Scientist: The target is a Type II toxin-antitoxin system RelE/ParE family toxin from Nocardia.

Target sequence: MKYAFEFRPAARRSLRAMPQADAIGLLNALTTLGDDPYAVNPAVKPLTGYAGLYRIRYGNYRAVYRVDDGRLVILVVHAGHRREIYRSL

Starting nanobody, numbered sequentially: ELQLVESGGGLVQAGGSLTVSCAASGRTISTYAMAWSRQAPGKERELVAGILPDGKTYYADTVKGRFTISRDNAKNTLYLQMNSLKPEDTAMYYCAAYLFDLEDGVLRSYYWGQGTQVTVSG

This is the structural model for those sequences.
């Protein structure tokens, strides 16, 4: 079973704004979730205080996402530098 | 459906060179963004190198100047030439391909190979 990825507009803007190598690396990390977003992954943690939200890291960058099992979609709600990502939640 | 099969891994001494290949089938690779990633035991999978459909390339800082990504559209194959290998380059090397379109905000077409092991001794 393979999940598609959807990106909210803010996440898309952030990916376009970051250095391209970092954006590609973060996207590459996200796609490791595609077969099973619940498999053990050292780059993934749940967000404390935000039920149903997870973050994945790549270097100094993070993507925040929710898993929609009914649609088989991983919805990326934010992306950005680790120092900035939580200010907009 | 695009299928990716890596090969060419093996044991090599530090300072040596090795080329790994990713043979694609089912679809042509010319319109895909493609990448090599690696994962050592107990570590996160990390991007090593990428190549866009227009030929633009990107490298992790840890491999710049030593590794070269290239694509042969006629052979439908992605390559990673690895020179000046170090023990810390030891990892499973994975090929990936994406057909990514940020305008509609959806990524459905992404593929991973099963990997080829590179072990650098010495």
């Amino acid at each position: 079973m393979k999940y598609a990825f959807e990106f909210r507009p803010a996440a898309r803007r952030s990916l376009r704004a970051m250095p391209q190598a970092d954006a590609i690396g973060l996207l590459n990390a996200l796609t490791t979730l595609g077969d099973d977003p619940y498999a053990v992954n050292p780059a993934v943690k749940p967000l404390t205080g935000y039920a149903g939200l997870y973050r994945i890291r790549y270097g100094n960058y993070r993507a925040v996402y929710r898993v929609d099992d009914g649609r088989l979609v991983i919805l990326v709600v934010h992306a950005g530098h680790r120092r900035e990502i939580y200010r907009s939640l | 459906e695009l299928q990716l099969v890596e090969s060419g891994g093996g044991l090599v001494q530090a300072g040596g060179s090795l080329t790994v290949s990713c043979a694609a089938s089912g679809r042509t690779i010319s319109t895909y963004a493609m990448a090599w990633s690696r994962q050592a035991p107990g570590k996160e999978r990390e991007l090593v190198a990428g190549i866009l459909p227009d030929g633009k390339t990107y490298y992790a800082d840890t491999v710049k100047g030593r590794f070269t990504i290239s694509r042969d559209n006629a052979k439908n194959t992605l390559y990673l030439q690895m020179n000046s290998l170090k023990p810390e380059d030891t990892a499973m090397y994975y090929c990936a391909a994406y057909l990514f379109d940020l305008e509609d905000g959806v990524l459905r077409s992404y593929y991973w190979g099963q990997g080829t092991q590179v072990t650098v001794s010495g």

All structures and binding changes here come from a computational model that scores predicted interfaces, not from measurements.

What does Y98->S/Y110->L in the nanobody's CDR3 do?

Colleague: It is predicted to diminish binding severely. Our Y98 hydrogen-bonds to target N28, while our Y110 lies against target K2, F5, T31 and G34 and bonds to the Y3 backbone. The mutant cannot be placed reliably, so its contacts are unknown. The start remains the incumbent.

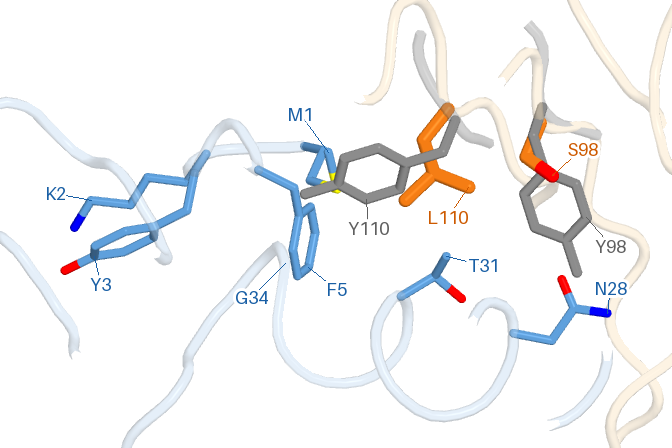
Y98->S/Y110->L beside target K2, Y3, F5, N28 and T31, with old side chains gray, new ones orange and target residues blue. In every panel, a dashed line is a polar contact in that particular model; the discussion ignores those that don't recur across predictions.

Scientist: And Y58->D/Y98->N, spanning CDR2 and CDR3?

Colleague: That is far inferior by the score, so we drop it. It removes our Y58 ring from target A21 and I24, and our Y98 ring from target N28 and T31. No trustworthy pose emerges, and neither swap can be blamed separately.

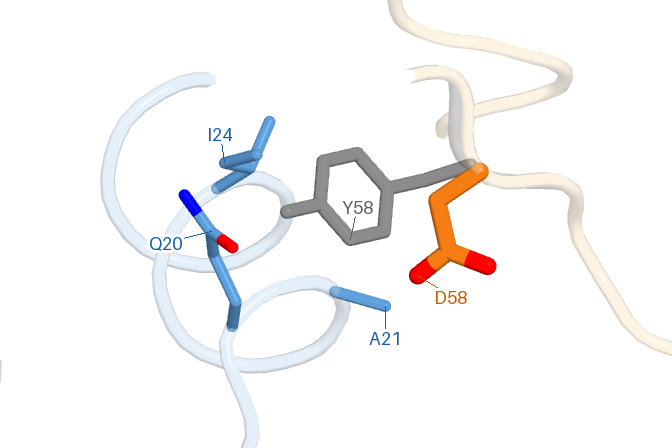
Y58->D laid onto the earlier design's pose, near target Q20, A21 and I24.

Scientist: What about L107->I in CDR3?

Colleague: It is expected to enhance affinity and becomes the incumbent. Leucine touches target F5 and pairs with its backbone. Isoleucine gives up that hydrogen bond but reaches target F5, F7, L27 and T31, and our V106 gains contacts too. Broader hydrophobic contact may outweigh the lost backbone bonds, including that of our G105 to target F7.

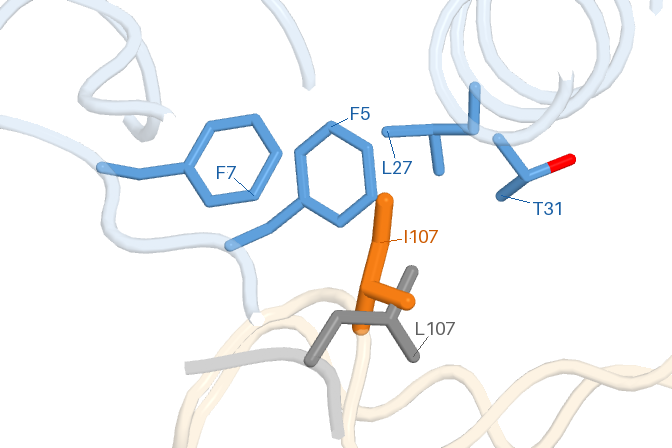
L107->I among target F5, F7, L27 and T31.

Scientist: How does L102->W/I107->L, in the same loop, compare?

Colleague: The pair is predicted to boost binding, and both swaps carry forward. Our L102 rests against target R16, whereas tryptophan covers the helical target residues Q20, A23 and I24, plausibly a good surface for a broad ring. Restoring our L107 keeps target F5 and F7 but releases L27 and T31. This comparison cannot separate the swaps, though the new incumbent differs from the start only by W102.

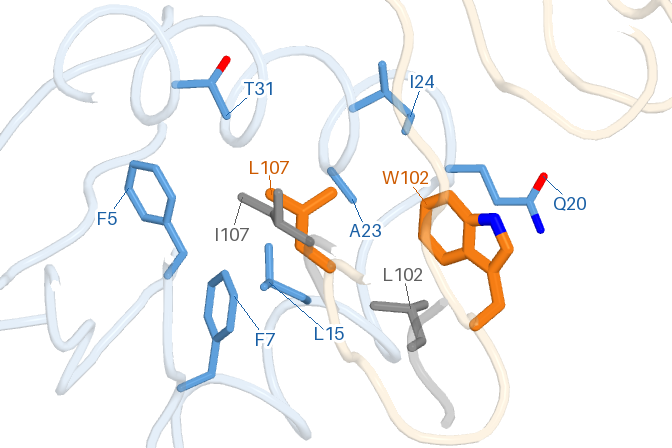
L102->W/I107->L with target F5, F7, Q20, A23 and I24.

Scientist: Suppose we make G105->M, also in CDR3.

Colleague: That is predicted to stabilize the complex, so it becomes the incumbent. Glycine only grazes target F7 and R12. Methionine settles against target R12, L15 and R16, where its flexible, nonpolar side chain probably suits the leucine and the arginines' hydrocarbon stems.

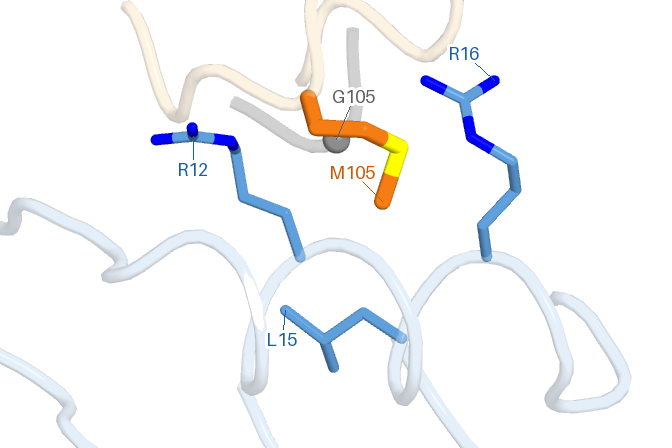
G105->M beside target R12, L15 and R16.

Scientist: What happens with W102->N/M105->W?

Colleague: It is expected to reduce affinity sharply, and the incumbent stays. Our N102 makes no lasting contact, vacating the tryptophan's patch. Our W105 meets target R16 and Q20 but leaves R12 and L15. Either loss could matter.

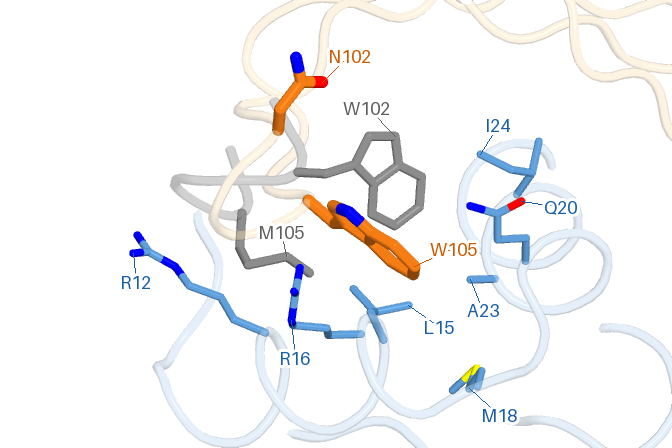
W102->N/M105->W with target R12, L15, R16, Q20, A23 and I24.

Scientist: And Y98->S alone?

Colleague: By the score, it is far inferior to the incumbent. Our tyrosine spans target I24, N28 and T31 and hydrogen-bonds to N28, while serine just brushes T31. Serine has a hydroxyl too, but seems too short to make that bond or cover the helix.

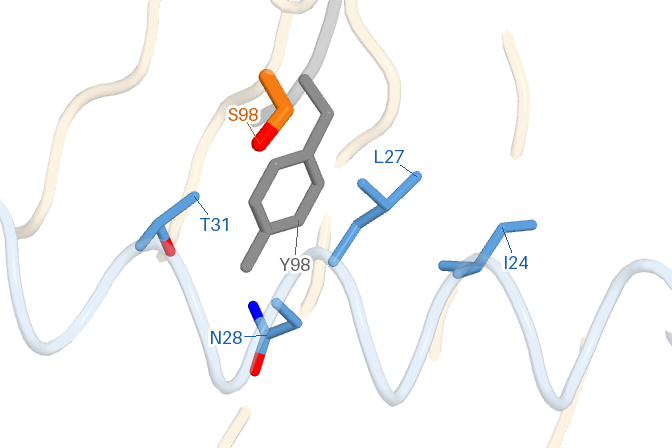
Y98->S facing target I24, L27, N28 and T31.

Scientist: How does Y110->F fare?

Colleague: It is predicted to destabilize the complex greatly, so we keep tyrosine. Phenylalanine retains target F5 and T31 and adds M1, but loses G34 and the hydrogen bonds to K2 and the Y3 backbone. Our framework W112 also loses its bond to the backbone of target T31. Only a hydroxyl is removed, which suggests that it anchors this region.

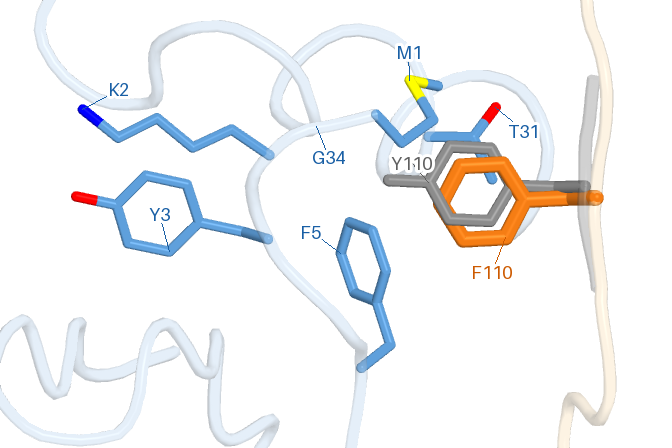
Y110->F with target M1, K2, Y3, F5, T31 and G34.

Scientist: What of W102->F/Y110->H?

Colleague: The pair is predicted to diminish binding heavily and is set aside. Both positions stay aromatic, but smaller rings may fail to cover target Q20, A23 and I24 or to reach the Y3 backbone. Without a dependable pose, that is conjecture.

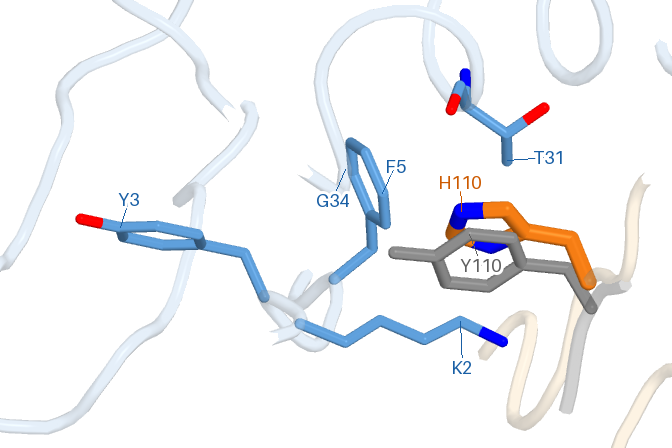
Y110->H laid onto the earlier design's pose, near target K2, Y3, F5, T31 and G34.

Scientist: What does L107->Y give?

Colleague: A mutant far inferior to the incumbent by the score. Our leucine now contacts just target F5, and tyrosine adds F7, T31 and L27, bonding to the L27 backbone. Meanwhile our Y98 loses its hydrogen bond to target N28 and its contact with T31. The larger ring may be crowding a valuable neighbor.

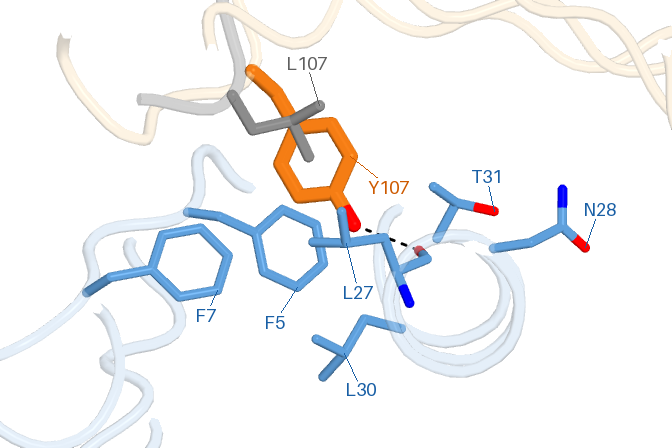
L107->Y among target F5, F7, L27, N28 and T31.

Scientist: And Y98->H/Y110->E?

Colleague: That is expected to reduce affinity drastically, leaving the incumbent in place. No reliable arrangement is predicted, so new contacts cannot explain it. Both tyrosines normally meet target T31, and a smaller ring and a carboxylate presumably cannot reproduce their packing and hydrogen bonds.

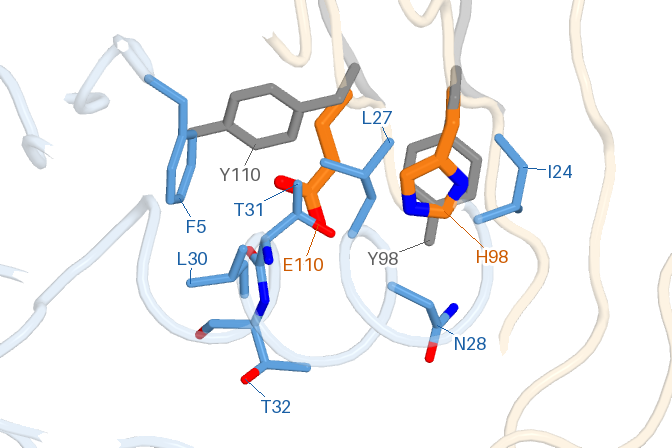
Y98->H/Y110->E laid onto the earlier design's pose, near target F5, I24, N28 and T31.

Scientist: How about A33->F/Y58->V, in CDR1 and CDR2?

Colleague: It is predicted to diminish binding, and neither swap is kept. Our residue 33 still touches target I24, and our residue 58 still touches target A21. Our L52 and Y98 even gain interactions, so the contacts do not account for the decline.

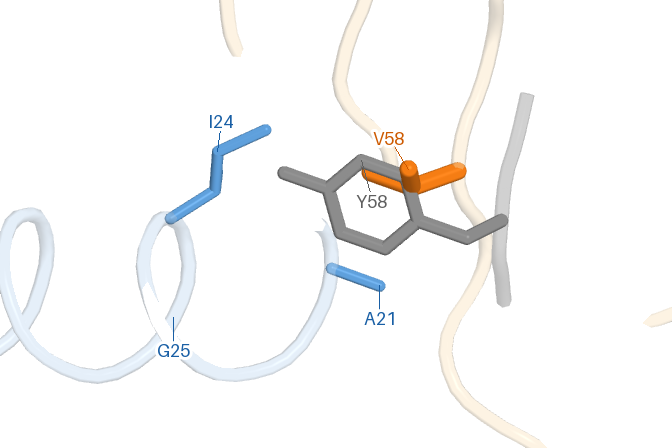
Y58->V beside target A21, I24 and G25.

Scientist: What comes of L52->I/W102->Q, in CDR2 and CDR3?

Colleague: Together they are predicted to destabilize the complex strongly, so the incumbent holds. Our I52 sits against target Q20 and I24, which leucine only skims. However, our Q102 abandons the tryptophan's patch and scarcely reaches target R16. The closer CDR2 contact apparently cannot replace the ring.

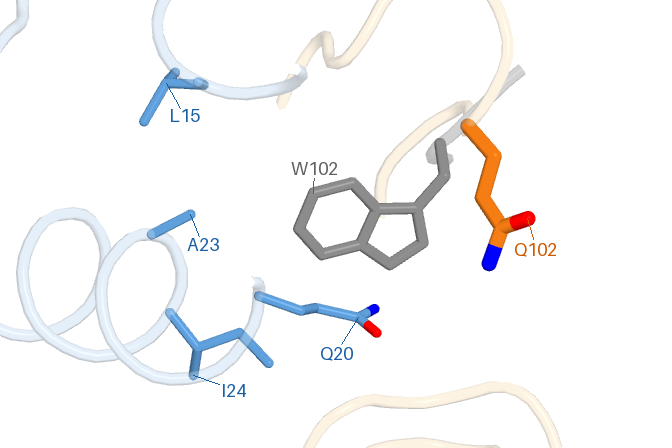
W102->Q with target L15, Q20, A23 and I24.

Scientist: And Y58->D/E103->D, in those same loops?

Colleague: Predicted binding is essentially unchanged, and we keep the incumbent. Our D58 still meets target A21. Our residue 103 bonds to target R16 through its own backbone, which may be why shortening the side chain matters little. This hints that Y98->N is the costly half of Y58->D/Y98->N, although the backgrounds differ.

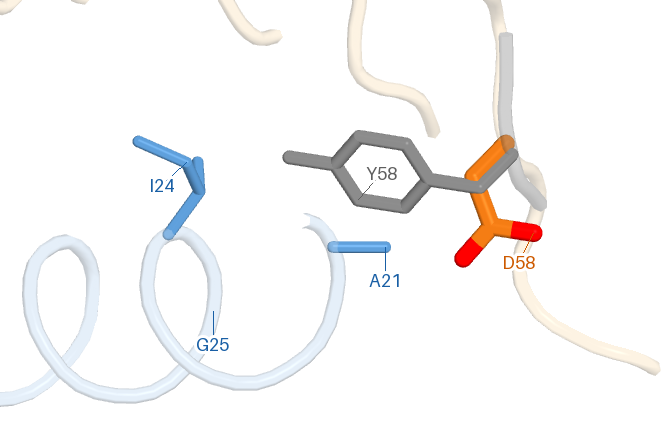
Y58->D beside target A21, I24 and G25.

Scientist: Where does L107->F land?

Colleague: It is expected to reduce affinity steeply and is discarded. Like tyrosine, phenylalanine extends beyond target F5 to F7, L27 and T31, and again our Y98 loses its bond to target N28. Isoleucine reaches the same residues in an earlier background without that loss, so ring bulk is the likelier problem.

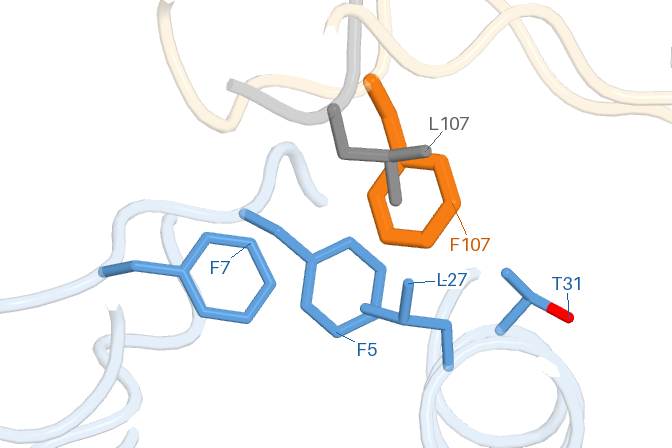
L107->F among target F5, F7, L27 and T31.

Scientist: What about W102->T?

Colleague: It is far inferior by the score. Threonine holds no persistent contact, giving up target Q20, A23 and I24 and the bond from our backbone to target R16. As a single swap, it supports the idea that this position needs a large side chain to reach the helix.

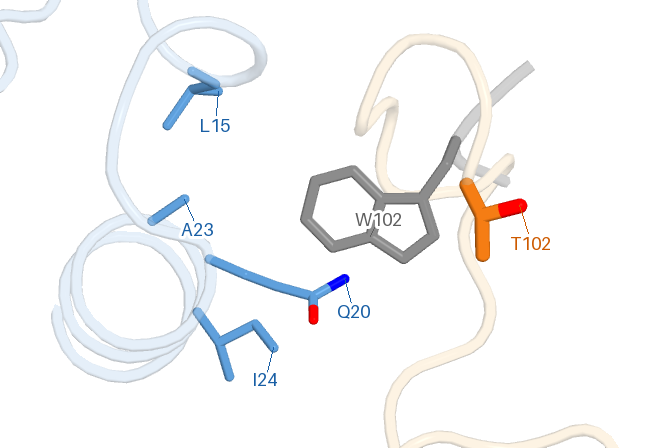
W102->T with target L15, Q20, A23 and I24.

Scientist: Which design ranks highest overall?

Colleague: The incumbent, carrying L102->W/G105->M. It is predicted to bind far better than the start, with a confidently modelled interface.

Its sequence: ELQLVESGGGLVQAGGSLTVSCAASGRTISTYAMAWSRQAPGKERELVAGILPDGKTYYADTVKGRFTISRDNAKNTLYLQMNSLKPEDTAMYYCAAYLFDWEDMVLRSYYWGQGTQVTVSG

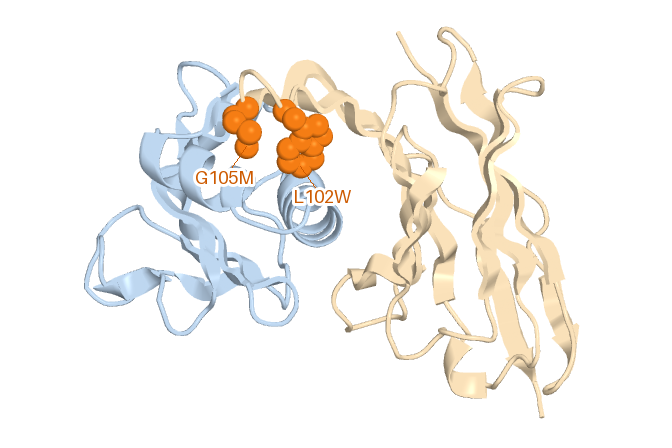
The whole final complex, with the target pale blue, the nanobody pale orange and the side chains from L102->W/G105->M as orange spheres.

Scientist: So what does this target want from a binder?

Colleague: The predictions favor a CDR3 that combines hydrophobic coverage with well-placed hydrogen bonds. That means tyrosine at 98 for target N28, tyrosine at 110 for the target's Y3 backbone, tryptophan at 102 across target Q20, A23 and I24, and methionine at 105 against target R12, L15 and R16. Position 107 suits leucine or isoleucine beside target F5. The framework adds contacts that no swap tests: S37 to target N28, W112 to target T31, and a salt bridge from E44 to target R57.

Our positions 58 and 103 appear more tolerant, at least of aspartate. The predictions argue against small polar residues at 102, shortening 98, removing the hydroxyl at 110, and aromatic rings at 107, whose extra contacts seem to come at the expense of our Y98.